User: What is the target, and where is its binding site?

Expert: It is a bacterial PaaI family thioesterase, possibly a single domain of it. The site is an alanine-rich helical surface with neighbouring strands.

User: The target sequence is: MCTVGGALHGGALMSLADAAGAACAYLNLPPGGSTSTIESKTNFFRAVRGGTVHATSRPLHVGRTLVVVQTDLHDDEHRLVAQTTQTQAVRPPS

The starting binder, a nanobody, is: QVQLQESGGGLVQAGGSLRLSCAASGNTSKLKYVGWYRQAPGKEREFVAAIGRDGNTLYADSVKGRFTISRDNAKNTVYLQMNSLKPEDTAVYYCASITGEYWGQGTQVTVSS

In silico complex, binder last:
């Protein structure tokens, strides 16, 4: 969770962004489909020392085989602390 | 293979509480994040909450502060504590992997006014 000295661990933000982006990608698929992450890149802009981090995800591209999702992470003062872009492979319904 | 089994749904009056359970079995090491989606009649499926193996949680804004997701690693079970329930929370609640690959059968939650 919080590291010694109050800095939030960078891996925690990536984990949150990964989950939010995955949910967003799933919700943009045809019924019965699923996704898996091919690539994820996170830019860290600001340290988070406490409080809540708020994730907002949106699709940048929804295709037949790929969905690209951007997740913005803000702190309690609405400052952008990190941004993640993910490419998700689309698995069709079985 | 992963199997997910929900329980705990039912009928409750507005303002009441329910706790949903999701027992996971099989190759559960494939489950990074498990949580809940819900779908009301005539509406699109929506995300509710999820929890990762690292303990991190994610909530939809509509349930934040009212719902709490937790897990018991020894039982391979994820819980959704739903407090201050509203009629708009009425839906079938599905335990699922966050990517949509594995799904439970769903459990009905009905909140009466």

How do they meet?

Expert: All structures and binding changes here come from computational prediction, not laboratory measurement. Numbering runs sequentially along each chain rather than by an antibody scheme. The binder's CDR loops cover the target helix around Ala19 and reach the strand at Thr35, while its framework rests against target Ala23, Tyr26 and Leu27.

User: Judge the binder variant with p.Tyr33Gln and p.Gly52Leu: does binding drop?

Expert: No, predicted binding climbs. In CDR1, Tyr33 hydrogen-bonds to target Ser15, whereas Gln33 only grazes target Asp18 and Ala19. In CDR2, Gly52 has no stable contact, but Leu52 packs against target Ser15, Leu16 and Ala19. That nonpolar cover may outweigh the lost hydrogen bonding, though neither swap is tested alone. This becomes the parent sequence.

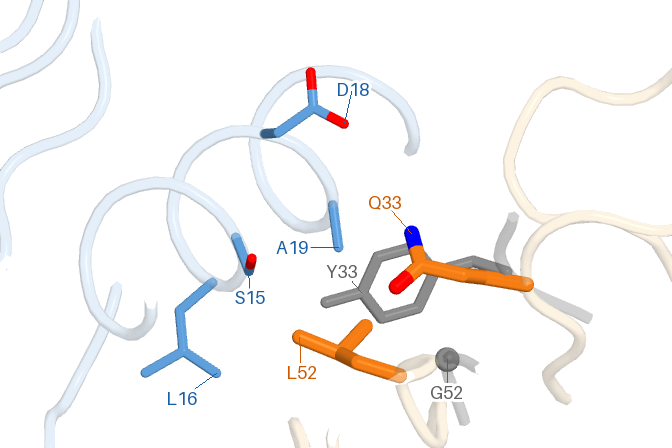
The swaps p.Tyr33Gln and p.Gly52Leu by target Ser15, Leu16, Asp18 and Ala19, with old side chains gray, new ones orange and target residues blue. These views use one predicted model apiece and draw its polar contacts as dashes; a bond that most other predictions lack is treated as absent in the text.

User: Suppose p.Thr57Val, p.Leu58Met and p.Thr99Ala are introduced. What happens?

Expert: Little change is predicted, so the parent sequence stays. Binder Met58 covers target Ala19 and Ala20 as leucine does and adds Leu16, which binder Leu52 releases. Binder position 57 remains peripheral. In CDR3, Ala99 loses threonine's packing against target Thr35 but keeps the backbone hydrogen bond.

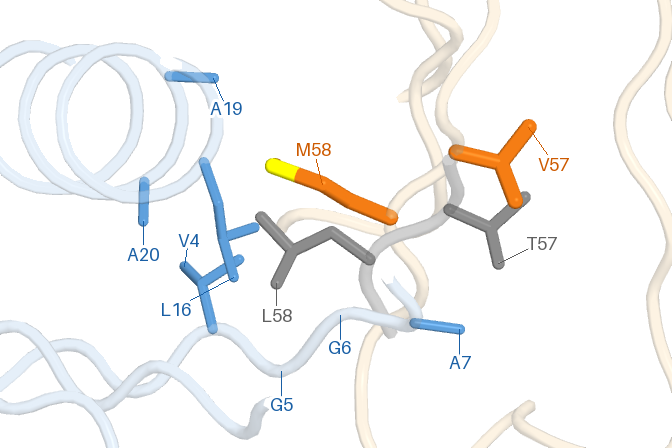
The swaps p.Leu58Met and p.Thr57Val near target Ala7, Leu16, Ala19 and Ala20.

User: Pick the word for binding with p.Leu58Ile and p.Gly100Val: stronger or weaker?

Expert: Much weaker in the prediction, with no reliable placement of the binder. In the parent sequence, Leu58 lies against target Ala19 and Ala20, and Gly100 skims target Tyr26, Gly33 and Ser34. Either new side chain, branching close to the backbone, might fit poorly.

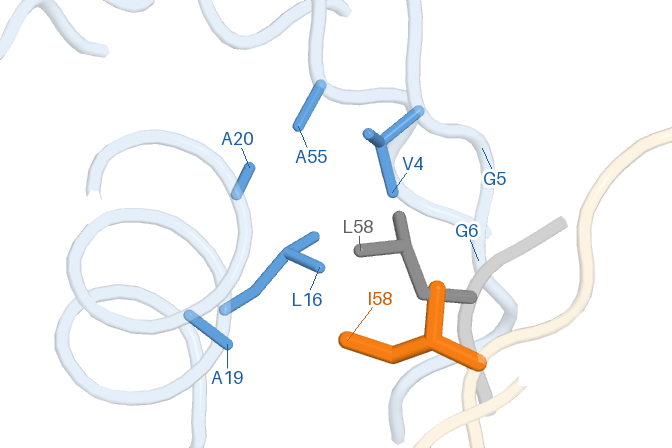
The swap p.Leu58Ile near target Leu16, Ala19 and Ala20.

User: Judge p.Leu52Met with p.Ile98Tyr: does binding drop?

Expert: Yes, predicted binding drops sharply, and no dependable pose emerges. Both swaps replace binder residues that cover the helix, Ile98 sitting on target Ala19, Ala22 and Ala23. Alanines allow a close approach, which may leave little room for tyrosine.

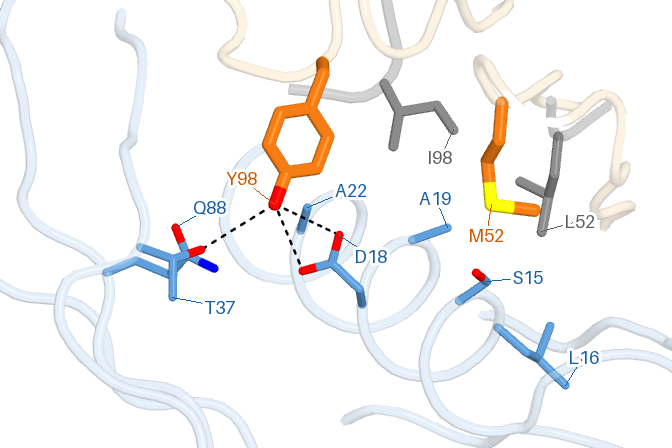
The swaps p.Ile98Tyr and p.Leu52Met near target Ser15, Leu16, Ala19 and Ala22.

User: What if p.Leu52Phe and p.Glu101Pro are introduced?

Expert: Binding is expected to weaken greatly, with the new contacts unresolved. Binder Glu101 only brushes target Ser34 and Thr35 here, but proline could constrain CDR3, or phenylalanine could crowd the helix where Leu52 fits.

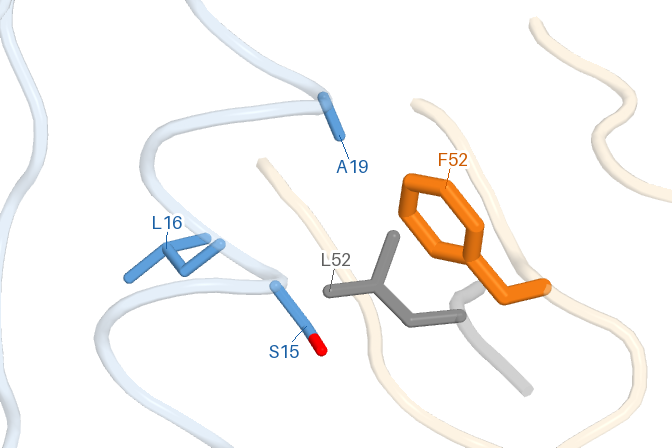
The swap p.Leu52Phe beside target Ser15, Leu16 and Ala19.

User: Stronger or weaker with p.Leu52Tyr and p.Ile98His?

Expert: Far weaker, as modelled, and the pose is uncertain. The binder's aliphatic side chains around target Ala19 become more polar rings, which plausibly suit this nonpolar patch less well.

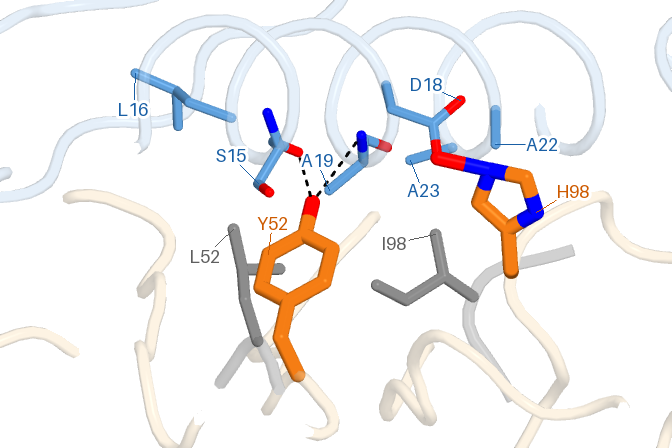
The swaps p.Leu52Tyr and p.Ile98His near target Leu16, Ala19, Ala22 and Ala23.

User: Judge p.Thr99Phe: does binding drop?

Expert: Yes, computed binding drops steeply. Binder Thr99 pairs backbone to backbone with target Thr35, while the Phe99 variant finds no convincing pose. A bulky ring may keep those backbones apart.

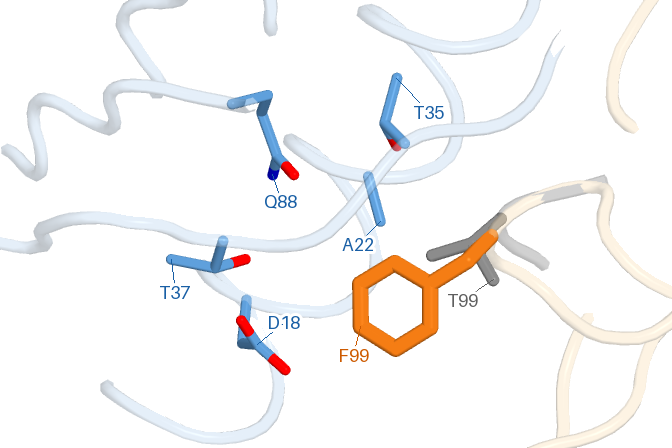
The swap p.Thr99Phe near target Ala22, Thr35 and Gln88.

User: Suppose p.Thr28Ile is introduced. What happens?

Expert: Probably little change in predicted binding. Neither residue at this CDR1 position keeps contact with the target, so the swap has little to act on. It is not carried forward.

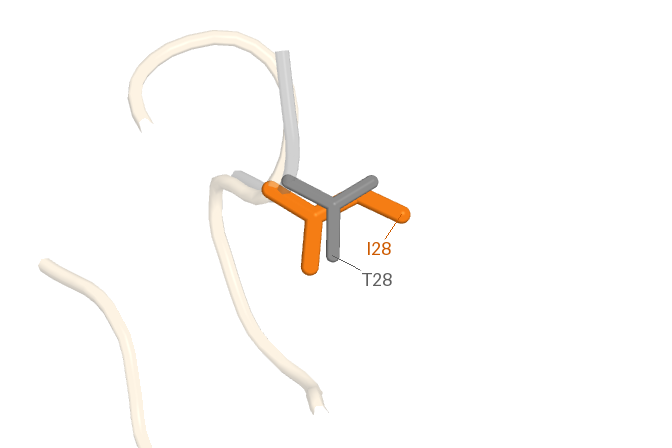
The swap p.Thr28Ile, with no target residue close enough to draw.

User: Pick the word for p.Asp54His, p.Asn56Val and p.Ile98Tyr: stronger or weaker?

Expert: Weaker by a wide predicted margin, without a trustworthy pose. Binder Asp54 and Asn56 only skirt the helix near target Ala12. Tyrosine in place of the closely packed binder Ile98 is again a suspect, but its effect is not isolated.

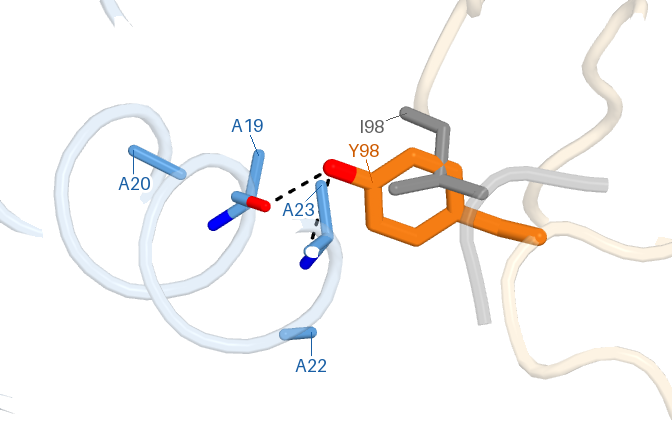
The swap p.Ile98Tyr beside target Ala19, Ala20, Ala22 and Ala23.

User: Does binding drop with p.Ile98Leu, p.Gly100Val and p.Glu101Tyr?

Expert: Yes, modelled binding falls heavily. These swaps reshape and enlarge CDR3 where it spans the target helix and the strand at Ser34 and Thr35. With no reliable new contacts, the cause stays open.

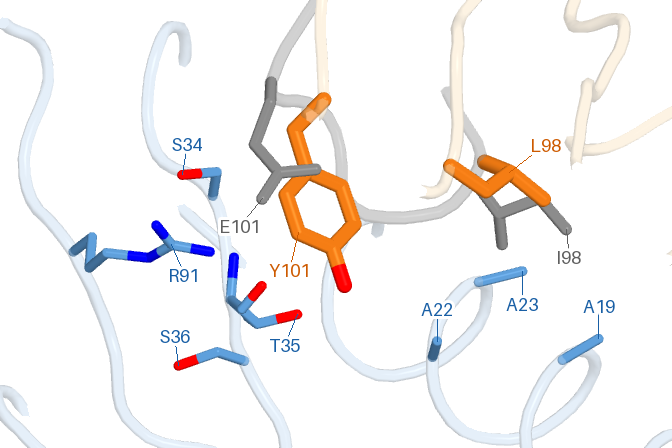
The swaps p.Glu101Tyr and p.Ile98Leu, laid onto the parent sequence's pose, near target Ala22, Ser34, Thr35 and Arg91.

User: Suppose the binder takes p.Leu58Ser and p.Gly100Tyr. What follows?

Expert: A large predicted weakening, with no settled pose. Serine would offer less nonpolar cover for target Ala19 and Ala20, and tyrosine may not fit where binder Gly100 passes target Ser34.

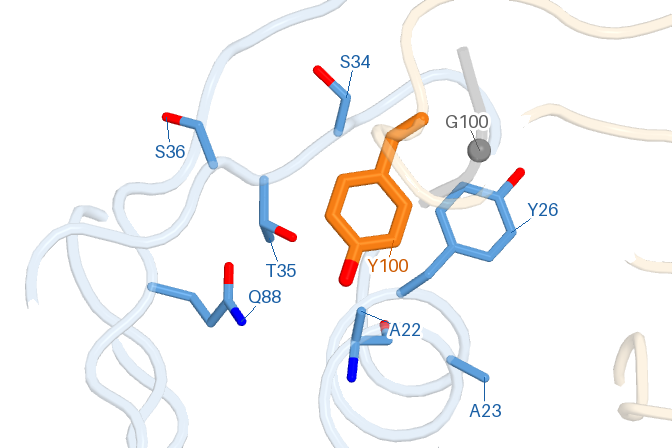
The swap p.Gly100Tyr near target Tyr26, Ser34 and Thr35.

User: Stronger or weaker with p.Thr99Asn?

Expert: Stronger, by prediction. Binder Asn99 keeps the backbone pairing with target Thr35 and trades threonine's packing for a side-chain hydrogen bond to that residue's backbone. Binder Gln33 also gains a hydrogen bond to target Asp18. A short amide seems well suited to an exposed strand edge. This variant becomes the parent sequence.

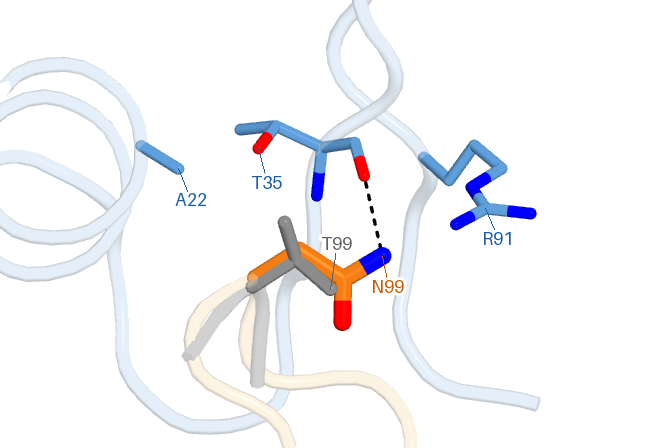
The swap p.Thr99Asn near target Ala22, Thr35 and Arg91.

User: Judge p.Asn99Leu: does binding drop?

Expert: Yes, predicted binding plunges, and the binder cannot be placed with confidence. Leucine resembles asparagine in shape, but its side chain cannot hydrogen-bond to target Thr35. Since alanine appears tolerated here, nonpolar bulk probably matters as well as the lost bond.

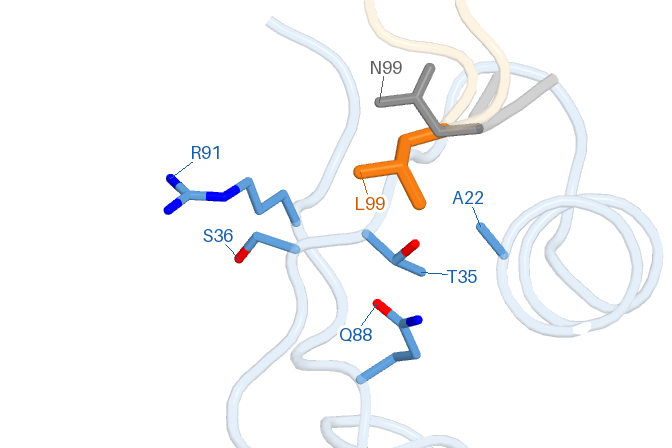
The swap p.Asn99Leu near target Ala22, Thr35 and Ser36.

User: What happens if p.Glu101Pro is introduced alone?

Expert: Computed binding weakens greatly. In the current parent sequence, Glu101 forms a salt bridge with target Arg91; Pro101 instead rests against target Ser34. Hydrogen bonds from binder Gln33 to target Asp18 and binder Arg45 to target Tyr26 also vanish. Both the lost charge and a stiffer loop may contribute.

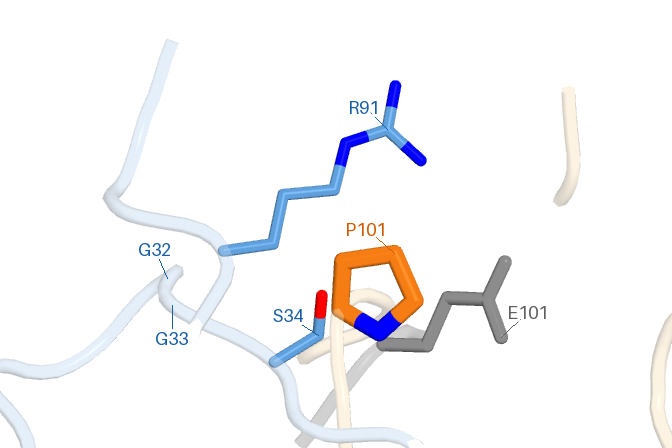
The swap p.Glu101Pro near target Gly33, Ser34 and Arg91.

User: Pick the word for p.Lys32Arg, p.Thr57Ala and p.Ile98Val: stronger or weaker?

Expert: Stronger, as modelled. Binder Val98 covers target Ala22 and Ala23 just as isoleucine does. Binder position 32 still has no lasting contact, and Ala57 newly grazes target Leu16. These contacts do not explain the gain, and no single swap can be credited. All three enter the parent sequence.

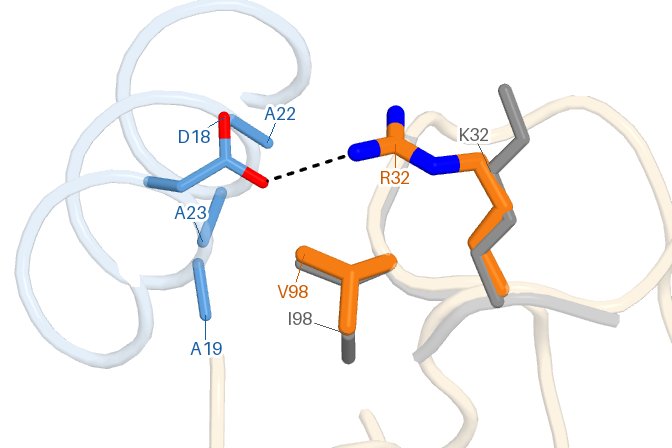
The swaps p.Ile98Val and p.Lys32Arg, with target Asp18, Ala19, Ala22 and Ala23.

User: Judge p.Val98Met with p.Asn99Leu: does binding drop?

Expert: Yes, a large drop is predicted. Binder Met98 keeps target Ala23 but loses Ala22. Binder Leu99 packs against target Ala22 and Thr35 and retains the backbone pairing, yet the side-chain hydrogen bond goes, as does the salt bridge to target Arg91. The new packing apparently cannot compensate.

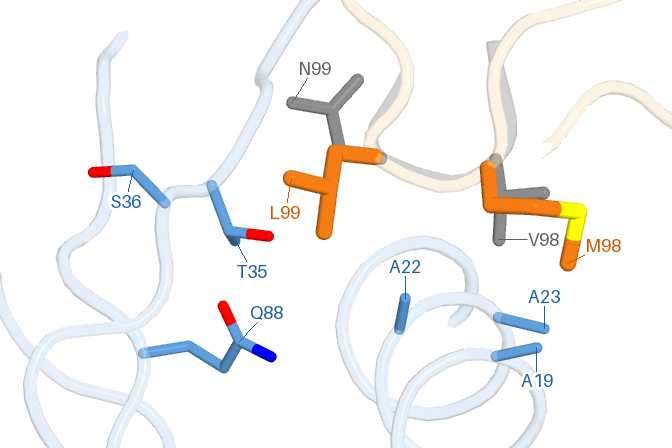
The swaps p.Asn99Leu and p.Val98Met near target Ala22, Ala23 and Thr35.

User: Suppose p.Leu52Arg and p.Asn99Phe are introduced. What happens?

Expert: Binding is expected to be far weaker, and no credible pose appears. Arginine brings charge to where binder Leu52 covers target Leu16 and Ala19, while phenylalanine again puts bulk beside target Thr35. Either could be responsible.

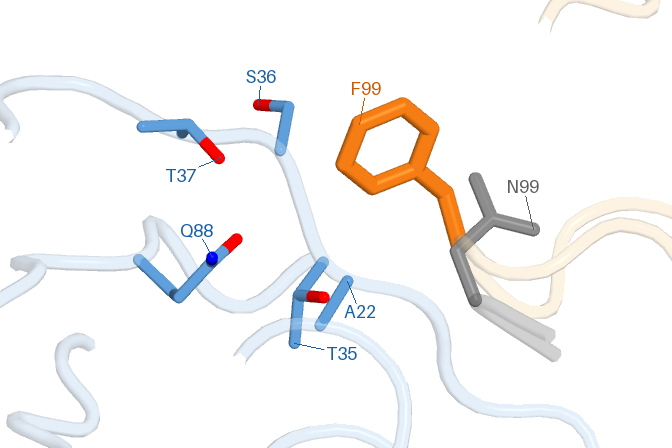
The swap p.Asn99Phe near target Ala22, Thr35 and Gln88.

User: Which design fares best overall?

Expert: The one carrying p.Lys32Arg, p.Tyr33Gln, p.Gly52Leu, p.Thr57Ala, p.Ile98Val and p.Thr99Asn. Its predicted binding is far better than the starting nanobody's, with moderate confidence in the interface.

Its sequence is: QVQLQESGGGLVQAGGSLRLSCAASGNTSKLRQVGWYRQAPGKEREFVAAILRDGNALYADSVKGRFTISRDNAKNTVYLQMNSLKPEDTAVYYCASVNGEYWGQGTQVTVSS

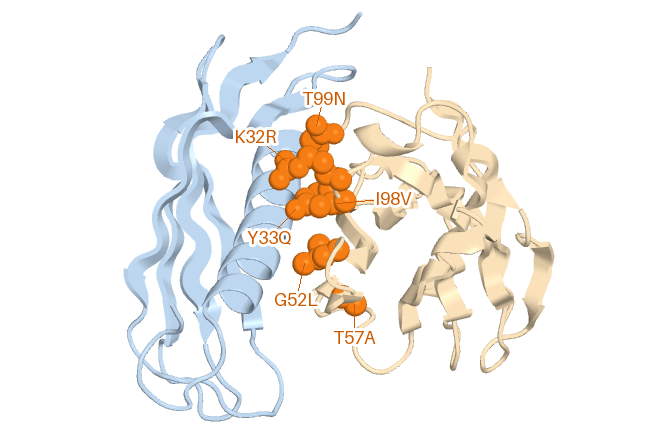
The whole final complex, with the target pale blue, the binder pale orange and side chains that differ from the start as orange spheres.

User: What does this target want from a binder?

Expert: The predictions favor aliphatic side chains over the helix: binder Leu52, Leu58 and Val98 cover the target's face from Ser15 to Ala23. Around them, they favor matched polar groups, with binder Asn99 bonding to the backbone of target Thr35, binder Glu101 pairing with target Arg91, and binder Gln33 reaching target Asp18.

The framework, never varied here, supplies Tyr37, Phe47 and Trp103 against the patch of target Ala23, Tyr26 and Leu27. Its Arg45 and Lys64 hydrogen-bond to target Tyr26 and His54, respectively.

The predictions most clearly disfavor leucine or phenylalanine at binder position 99 and proline at 101. From combined swaps only, they also suggest avoiding rings or longer side chains at binder positions 52 and 98, and keeping glycine at 100.